Shaping a nanobody against a YolD-like protein

A glutamate just past the end of a helix, the last of three in a row, was the most distinctive residue of the site. The target was a YolD-like family protein from Bacillaceae, and the binder was a nanobody (VHH). None of these nanobodies was made or tested; structures and binding effects alike were computed.

Target sequence: MAKKEIASKKKEPKHPSRDEFELEELAATLTEAMEEEVYKTFSVYKHDEPLSGMVIKMDANTKLIHIKDKFMNVHKIHFLDILNVSLVEG

Starting nanobody: QVQLVESGGGMVQPGGSLRLSCAASGFTIEDYIASWVRRAPGKGPEWVSTITPKNGRTNYADSVKGRFTISRDNAKNTLYLQMNSLKPEDTALYYCAAFNTGGDENHWGQGTQVTVSS

Computed backbone of the complex, before any changes:
């Protein structure tokens, strides 16, 4: 049975479910990456391709993680949408 | 007035060396993520190298690793790219860029041409 509904403007992406321990580990990983000024590869929920960049800000009020790519574009990704953080080129 | 001015480009034979400079004015380059990006004729932008503000970490594209060195002289407010063992595929317009980590502010230079050919 195929879904035929078109998402409305109120239909925001659902965040994947993860327990508190997993979320605490993610926050620590992002904080360390920001403090160390290192590039990471981010798997982002509902994004087709991974994002490579450096964490430049973690905004607690909006829950947005600001990630600067190598071409100086800033990507503002909701904390709960970051699925995996790995090393750039290993 | 905020400005980045590249210099040091030119024509060089394969295997040669060049040192590019990027003089910053109107802001302190040390406080910015600073990068070199190049654009070869008919191609899109290719990231070359970055140096970070706090820790001075350097990162390089695989195509230049071991041959190019990014550095900065904070007293002169200037970013450098030392390019050794140059190859024809390094031929491009080289831009410096700076982004402050506390804001959404990007600065780009006008570019300096590097041509590597016999």
């Amino acid at each position: 049975m195929a879904k035929k509904e078109i998402a409305s403007k109120k239909k925001e992406p659902k965040h994947p479910s993860r327990d508190e321990f997993e979320l605490e580990e993610l926050a620590a990983t992002l904080t360390e990456a920001m403090e160390e000024e290192v590039y990471k590869t981010f798997s982002v929920y509902k994004h087709d391709e991974p994002l490579s960049g450096m964490v430049i800000k973690m905004d607690a009020n909006t829950k947005l993680i600001h990630i600067k790519d190598k071409f100086m574009n800033v990507h503002k990704i909701h904390f709960l949408d970051i699925l995996n953080v790995s090393l750039v080129e290993g | 007035q905020v400005q980045l001015v590249e210099s040091g480009g030119g024509m060089v034979q394969p295997g040669g060396s060049l040192r590019l400079s990027c003089a910053a004015s109107g802001f302190t380059i040390e406080d910015y993520i600073a990068s070199w990006v190049r654009r070869a004729p008919g191609k899109g932008p290719e990231w070359v190298s970055t140096i970070t503000p706090k820790n001075g970490r350097t990162n390089y594209a695989d195509s230049v690793k071991g041959r190019f060195t990014i550095s900065r002289d904070n007293a002169k407010n200037t970013l450098y790219l030392q390019m050794n063992s140059l190859k024809p595929e390094d031929t491009a317009l080289y831009y410096c860029a700076a982004f402050n980590t506390g804001g959404d502010e990007n600065h780009w230079g006008q570019g300096t041409q590097v041509t590597v050919s016999s």

Numbering ran sequentially along each chain, with no antibody scheme. That glutamate, target Glu37, sat against the nanobody's CDR2 loop along with its neighbours Glu35 and Glu36. CDR3 and the framework covered a more hydrophobic surface around target Ile56, Phe71, Met72 and Val74. A script chose the substitutions, always in the nanobody, and applied them to the current lead, initially the starting design.

1. K54R/N55R altered CDR2, where the backbones of Lys54 and Asn55 hydrogen-bonded to target Glu37, and Asn55 also bonded to the backbone of target Glu35 and Glu36. With this pair, the nanobody was predicted to grip the target about the same, and the lead stayed unchanged. Arg54 kept the lysine's contacts, while Arg55 traded its hydrogen bond to target Glu36 for a salt bridge, and binder Thr52 lost contact with target Met54. Gains and losses may have cancelled.

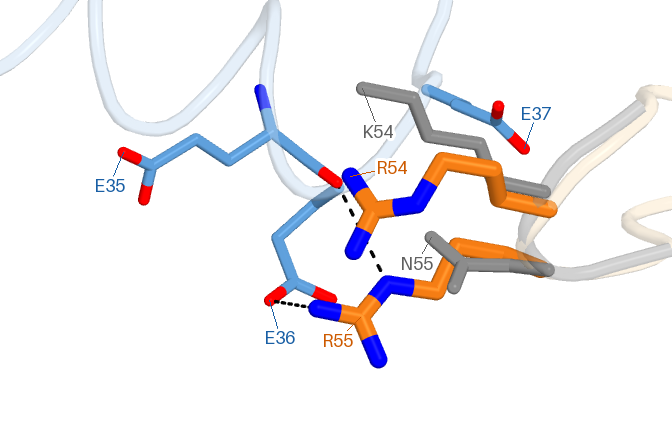
K54R/N55R beside target Glu35, Glu36 and Glu37, with old side chains gray, new ones orange and target residues blue. These views use one predicted model apiece and draw its polar contacts as dashes; the description keeps to bonds found in a majority of the models.

2. N106A shortened a CDR3 asparagine that hydrogen-bonded to target Lys68 and the backbone of target Met72. According to the prediction, the variant bound far worse than the current lead, and it was dropped. No reliable bound arrangement emerged. A methyl side chain cannot hydrogen-bond, so this design may have depended on those polar links.

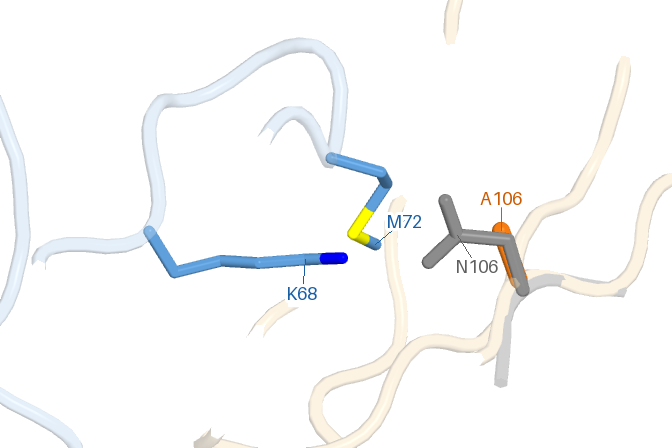
N106A laid onto the earlier pose, with target Lys68 and Met72.

3. T52E/F99Y replaced Thr52, which hydrogen-bonded to target Glu37 and touched Met54, and Phe99, which nestled among target Ile56, Lys68, Met72 and Val74. For predicted binding, the pair was highly detrimental and was discarded. The new contacts were uncertain. A carboxylate beside target Glu37 could have been repelled, and a hydroxyl could have been costly to bury.

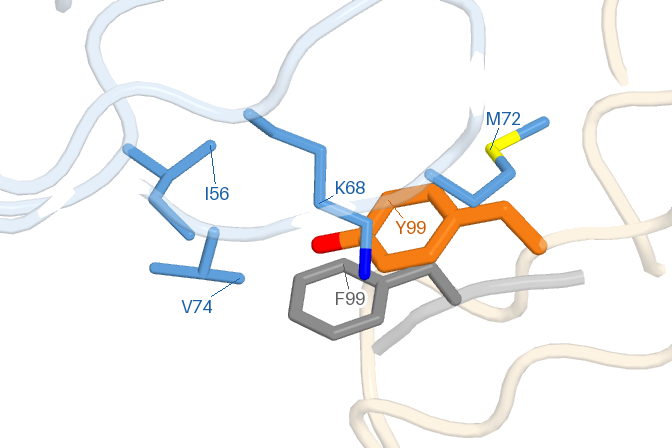
F99Y among target Ile56, Lys68, Met72 and Val74.

4. R57N/D104W changed Arg57 in CDR2, which formed a salt bridge with target Glu36, bonded to its backbone and lay against target Val38, and Asp104 in CDR3, which grazed target Val74. With both, the modelled grip was far weaker, and the lead stood. The variant could not be placed reliably. Loss of the salt bridge or the bulk of tryptophan could have been responsible.

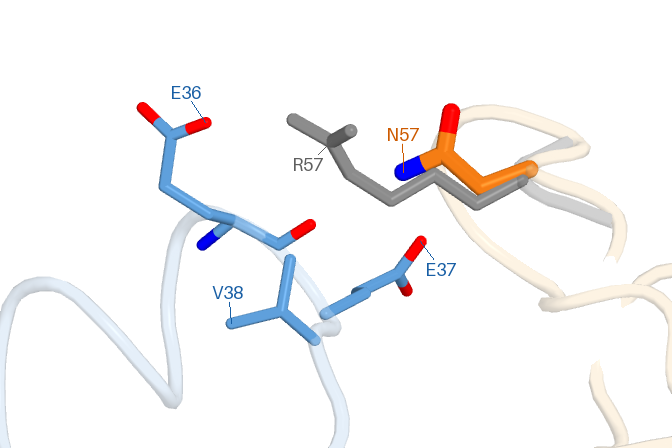
R57N superimposed on the earlier pose, near target Glu36, Glu37 and Val38.

5. T50V/A98V put valines at Thr50, which rested on target Tyr39, and Ala98, which only brushed target Met72. The variant was predicted to bind far worse than the current lead and was set aside. Its position on the target was unresolved. Valine matches threonine in shape, so the missing hydroxyl may have mattered, as may crowding at binder position 98.

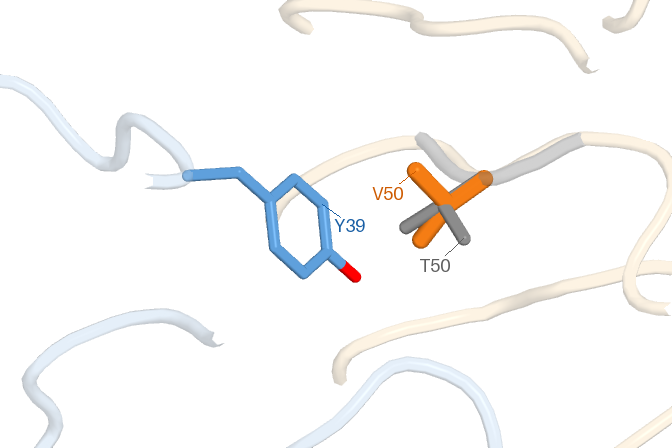
T50V laid onto the earlier pose, beside target Tyr39.

6. N55R/R57I changed the CDR2 residues that together spanned target Glu35 to Val38. For computed binding, the combination was strongly detrimental and was not kept. No dependable contacts could be read. Since Arg55 had been tolerated in round 1, suspicion fell on Ile57, whose side chain offered target Glu36 neither charge nor a hydrogen bond.

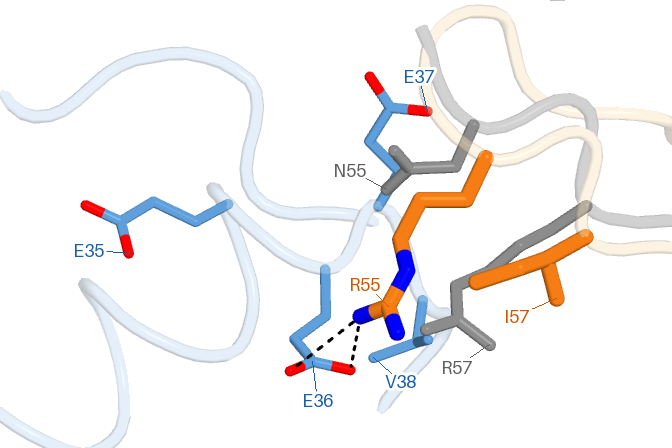
N55R/R57I with target Glu35, Glu36, Glu37 and Val38.

7. N55F/R57W placed aromatic rings at the same positions, where Asn55 and Arg57 had hydrogen-bonded to the target's glutamate stretch. With these rings, the nanobody was expected to grip far worse, and the lead was retained. The complex was poorly defined. Large, uncharged side chains probably made poor partners for carboxylates and backbone carbonyls.

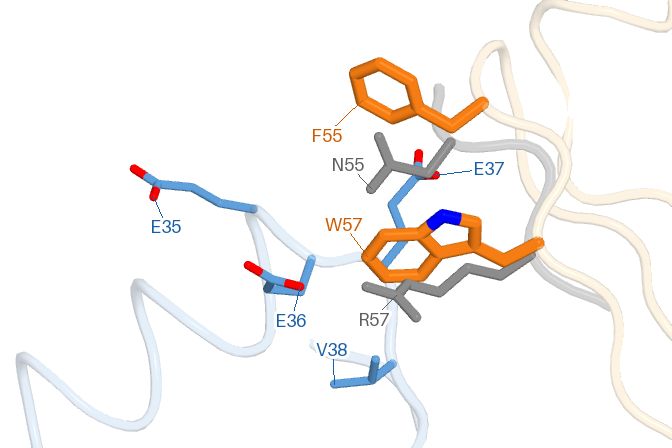
N55F/R57W overlaid on the earlier pose, alongside target Glu35 through Val38.

8. K54H/N59V replaced Lys54, which lay against target Glu37, and Asn59, which touched target Tyr39. The prediction put this variant's binding far below that of the current lead, and it was abandoned. No trustworthy placement was found. Histidine is mostly neutral and valine nonpolar, so CDR2 may have lost useful charge, polarity or both.

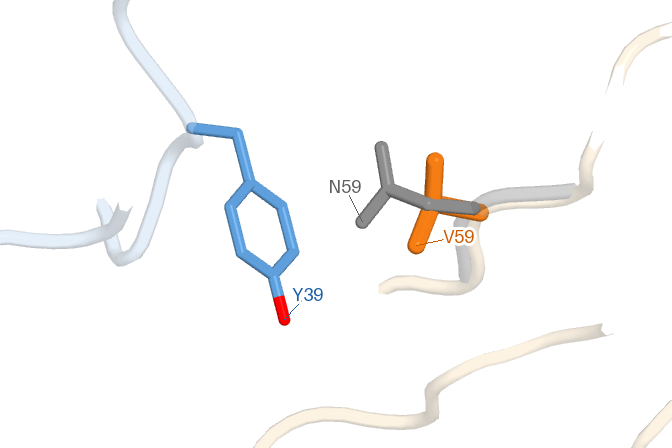
N59V laid onto the earlier pose, next to target Tyr39.

9. R57T/N106A altered both Arg57, the partner of target Glu36, and Asn106, the partner of target Lys68 and Met72. For modelled binding, the pair was severely detrimental, leaving the starting design in the lead. The new interface could not be established, but polar anchors had plausibly been lost from CDR2 and CDR3 together.

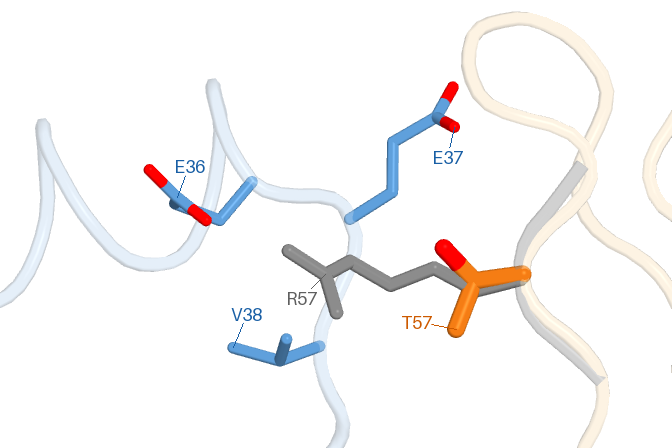
R57T superimposed on the earlier pose, with target Glu36, Glu37 and Val38.

10. N55R/D104E lengthened Asn55, on the target's glutamate stretch, and Asp104, which scarcely reached target Val74. With these substitutions, the nanobody was predicted to grip better, and it became the current lead. Arg55 formed a salt bridge with target Glu36 while still bonding to Glu35 and Glu37, and binder Glu104 formed one with target Lys76. Longer side chains apparently brought opposite charges within reach, though neither substitution was tried alone.

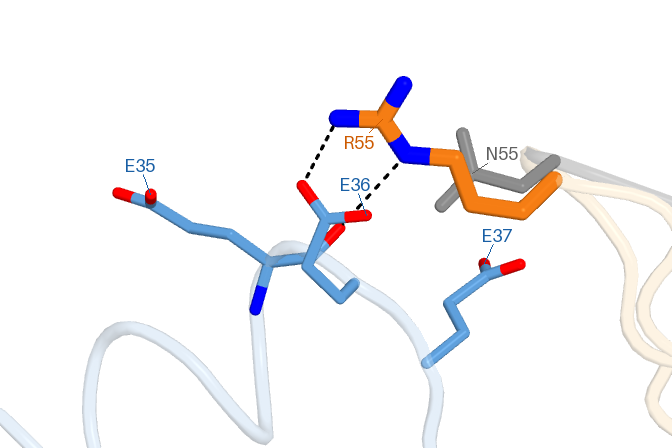
N55R beside target Glu35, Glu36 and Glu37.

11. R57T/N106A was applied to the new lead, in which Arg57 still held target Glu36 and Val38, and Asn106 still bonded to target Lys68 and Met72. According to the prediction, the variant bound far worse, and it was rejected. Its binding geometry was uncertain. The newly added salt bridges seemingly could not offset the combined loss.

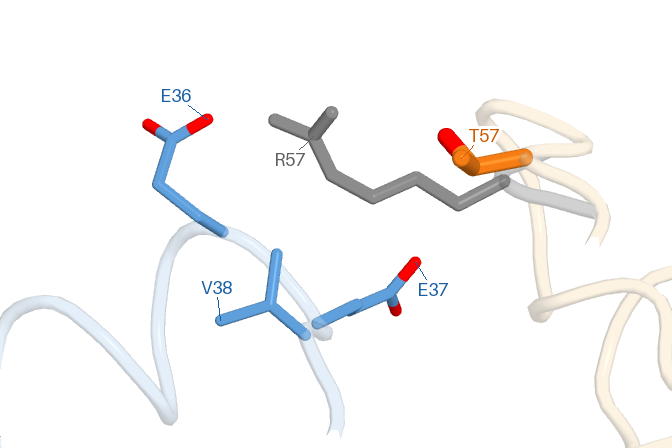
R57T overlaid on the earlier pose, near target Glu36, Glu37 and Val38.

12. R55L/F99E exchanged Arg55, bonded to target Glu35, Glu36 and Glu37, and Phe99, seated on the target's hydrophobic patch. For predicted binding, this was detrimental, and the lead held. Leu55 kept the backbone bond to target Glu37 but lost the salt bridge and the bond to Glu35, while Glu99 touched only target Lys68. Binder Trp47 and Thr50 also lost target Phe71 and Tyr39, respectively. Both charge pairing and nonpolar packing probably suffered.

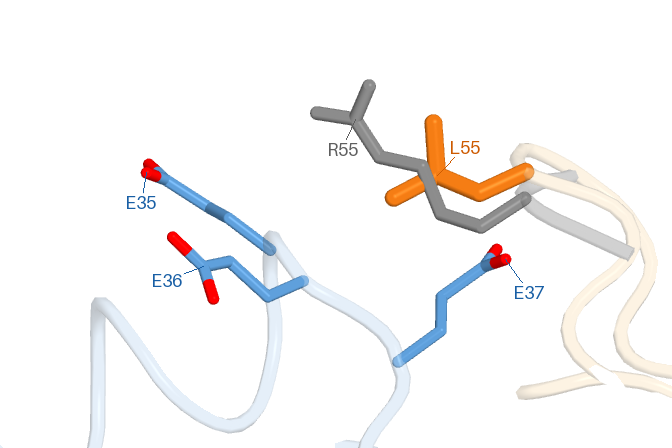
R55L with target Glu35, Glu36 and Glu37.

13. R57T/N59D changed Arg57, on target Glu36 and Val38, and Asn59, on target Tyr39. With this pair, the computed grip was far weaker, and neither substitution was carried forward. No convincing complex resulted. Removing a positive charge and adding a negative one likely left CDR2 ill matched to an acidic surface.

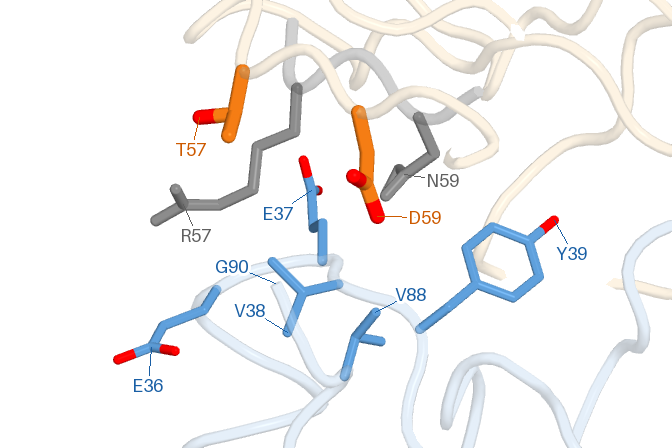
R57T/N59D with target Glu36 through Tyr39, Val88 and Gly90.

14. I33L/F99R replaced Ile33 in CDR1, which leaned on target Met54, and Phe99, which contacted target Ile56, Lys68, Met72 and Val74. The variant was predicted to bind far worse than the current lead and was dropped. Its contacts remained undetermined. Arginine may have been unwelcome among nonpolar groups and beside a lysine, although leucine's different branching could also have contributed.

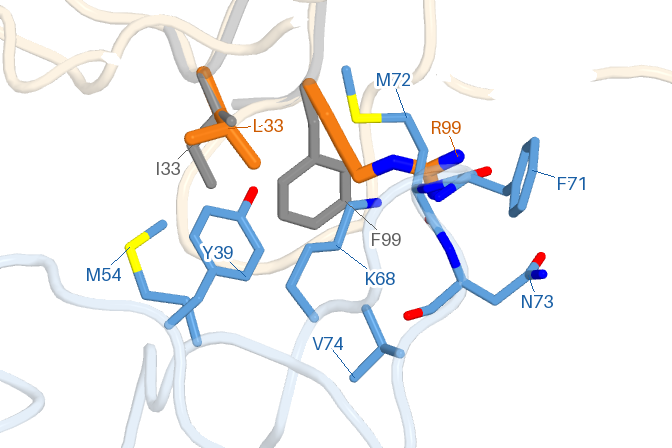
I33L/F99R laid onto the earlier pose, with target residues including Met54, Lys68, Met72 and Val74.

15. I33Y/S35Q enlarged two CDR1 residues: Ile33, against target Met54, and Ser35, in marginal contact with target Lys70 and Met72. For expected binding, the pair was very detrimental, and the lead was unchanged. The nanobody could not be positioned with confidence, perhaps because the larger side chains lacked room.

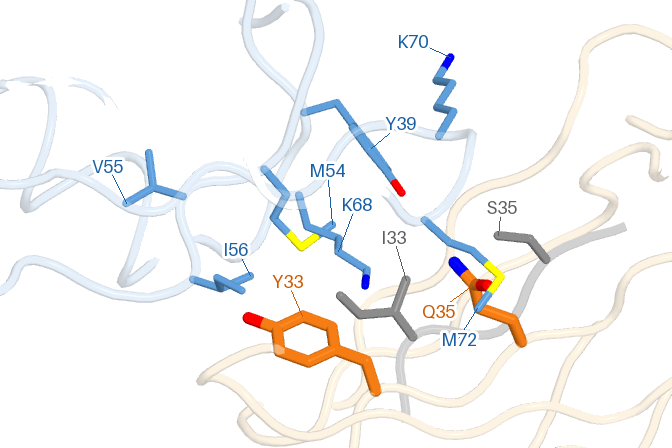
I33Y/S35Q near target residues including Tyr39, Met54, Lys68, Lys70 and Met72.

16. T28P/T58K changed threonines in CDR1 and CDR2, neither of which touched the target consistently. With them replaced, the nanobody gripped better in the prediction and became the current lead. Pro28 and Lys58 made no lasting contact either, so contacts did not explain the gain. Loop stiffening by proline or long-range attraction by lysine remained conjecture.

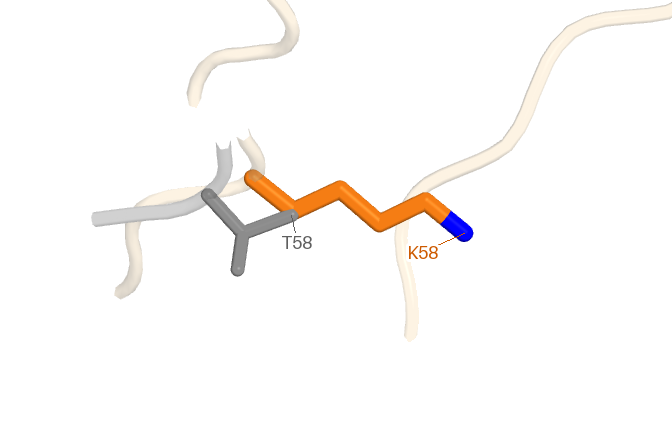
T58K, with no target residue near enough to be drawn.

17. N106A was tried on this lead, where Asn106 hydrogen-bonded to target Lys68 and the Met72 backbone and also lay against that methionine. According to the prediction, the variant bound better, and it took the lead. Ala106 kept contact with target Met72, binder Glu104 gained target Val74, and binder Thr52 lost target Met54. The same substitution had fared far worse in round 2, so the intervening changes may have secured the interface enough to make the asparagine's hydrogen bonds dispensable.

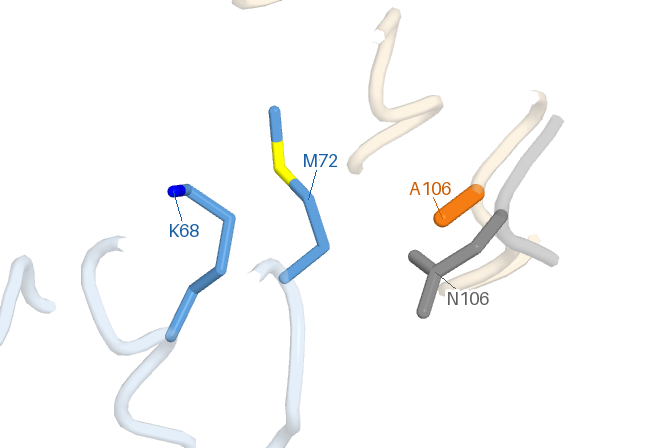
N106A beside target Lys68 and Met72.

18. I29V/K54R altered Ile29 in CDR1, which had no persistent target contact, and Lys54, which touched target Glu37 and bonded to it through the binder backbone. For predicted binding, the pair was beneficial and was kept. Val29 stayed out of steady contact, while Arg54 added a salt bridge with target Glu37 and a hydrogen bond to the backbone of target Glu35. These links, absent in round 1, offered a plausible reason, although a contribution from I29V could not be excluded.

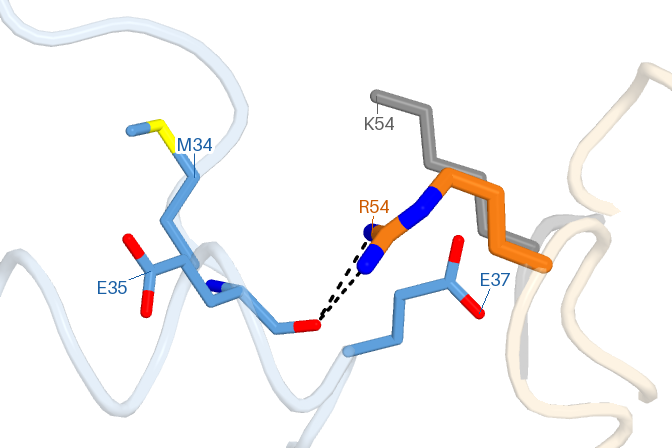
K54R with target Met34, Glu35 and Glu37.

The best design overall carried T28P/I29V/K54R/N55R/T58K/D104E/N106A. It was predicted to bind far better than the starting nanobody, with a confidently modelled interface.

Final nanobody: QVQLVESGGGMVQPGGSLRLSCAASGFPVEDYIASWVRRAPGKGPEWVSTITPRRGRKNYADSVKGRFTISRDNAKNTLYLQMNSLKPEDTALYYCAAFNTGGEEAHWGQGTQVTVSS

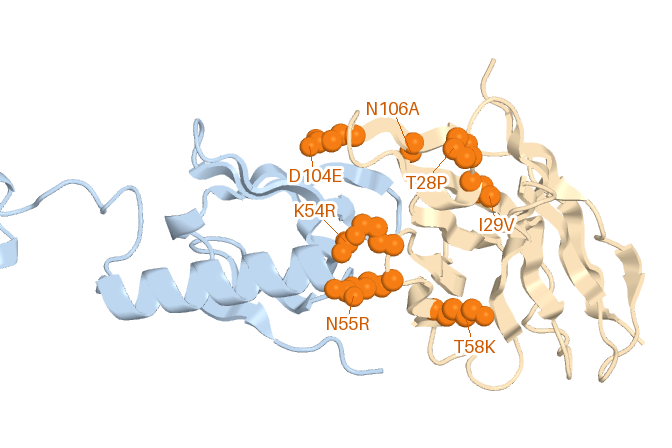
The whole final complex, with the target pale blue, the binder pale orange and side chains that differ from the start as orange spheres.

The predictions favored long, positive, hydrogen-bonding side chains opposite target Glu35 to Glu37, supplied by arginines at binder positions 54, 55 and 57. Small polar residues completed CDR2, with Thr52 bonding to target Glu37, and Thr50 and Asn59 meeting target Tyr39. Every variant that lost Arg57 or added an acid to CDR2 fared far worse, though always as part of a pair of substitutions.

Across the target's hydrophobic surface, the favored binder residues were mostly nonpolar: Phe99 in the central patch, Ile33 on target Met54, framework Val37, Pro45 and Trp47 around target Phe71, and Trp108 on target Met72. Binder position 104 suited glutamate, which first paired with target Lys76 but finally hydrogen-bonded to target His66 and lay against Ile56 and Val74. The predictions argued against charge at binder position 99, extra bulk at 33 and 35, and trimming Asn106 to alanine before the rest of the design could support it.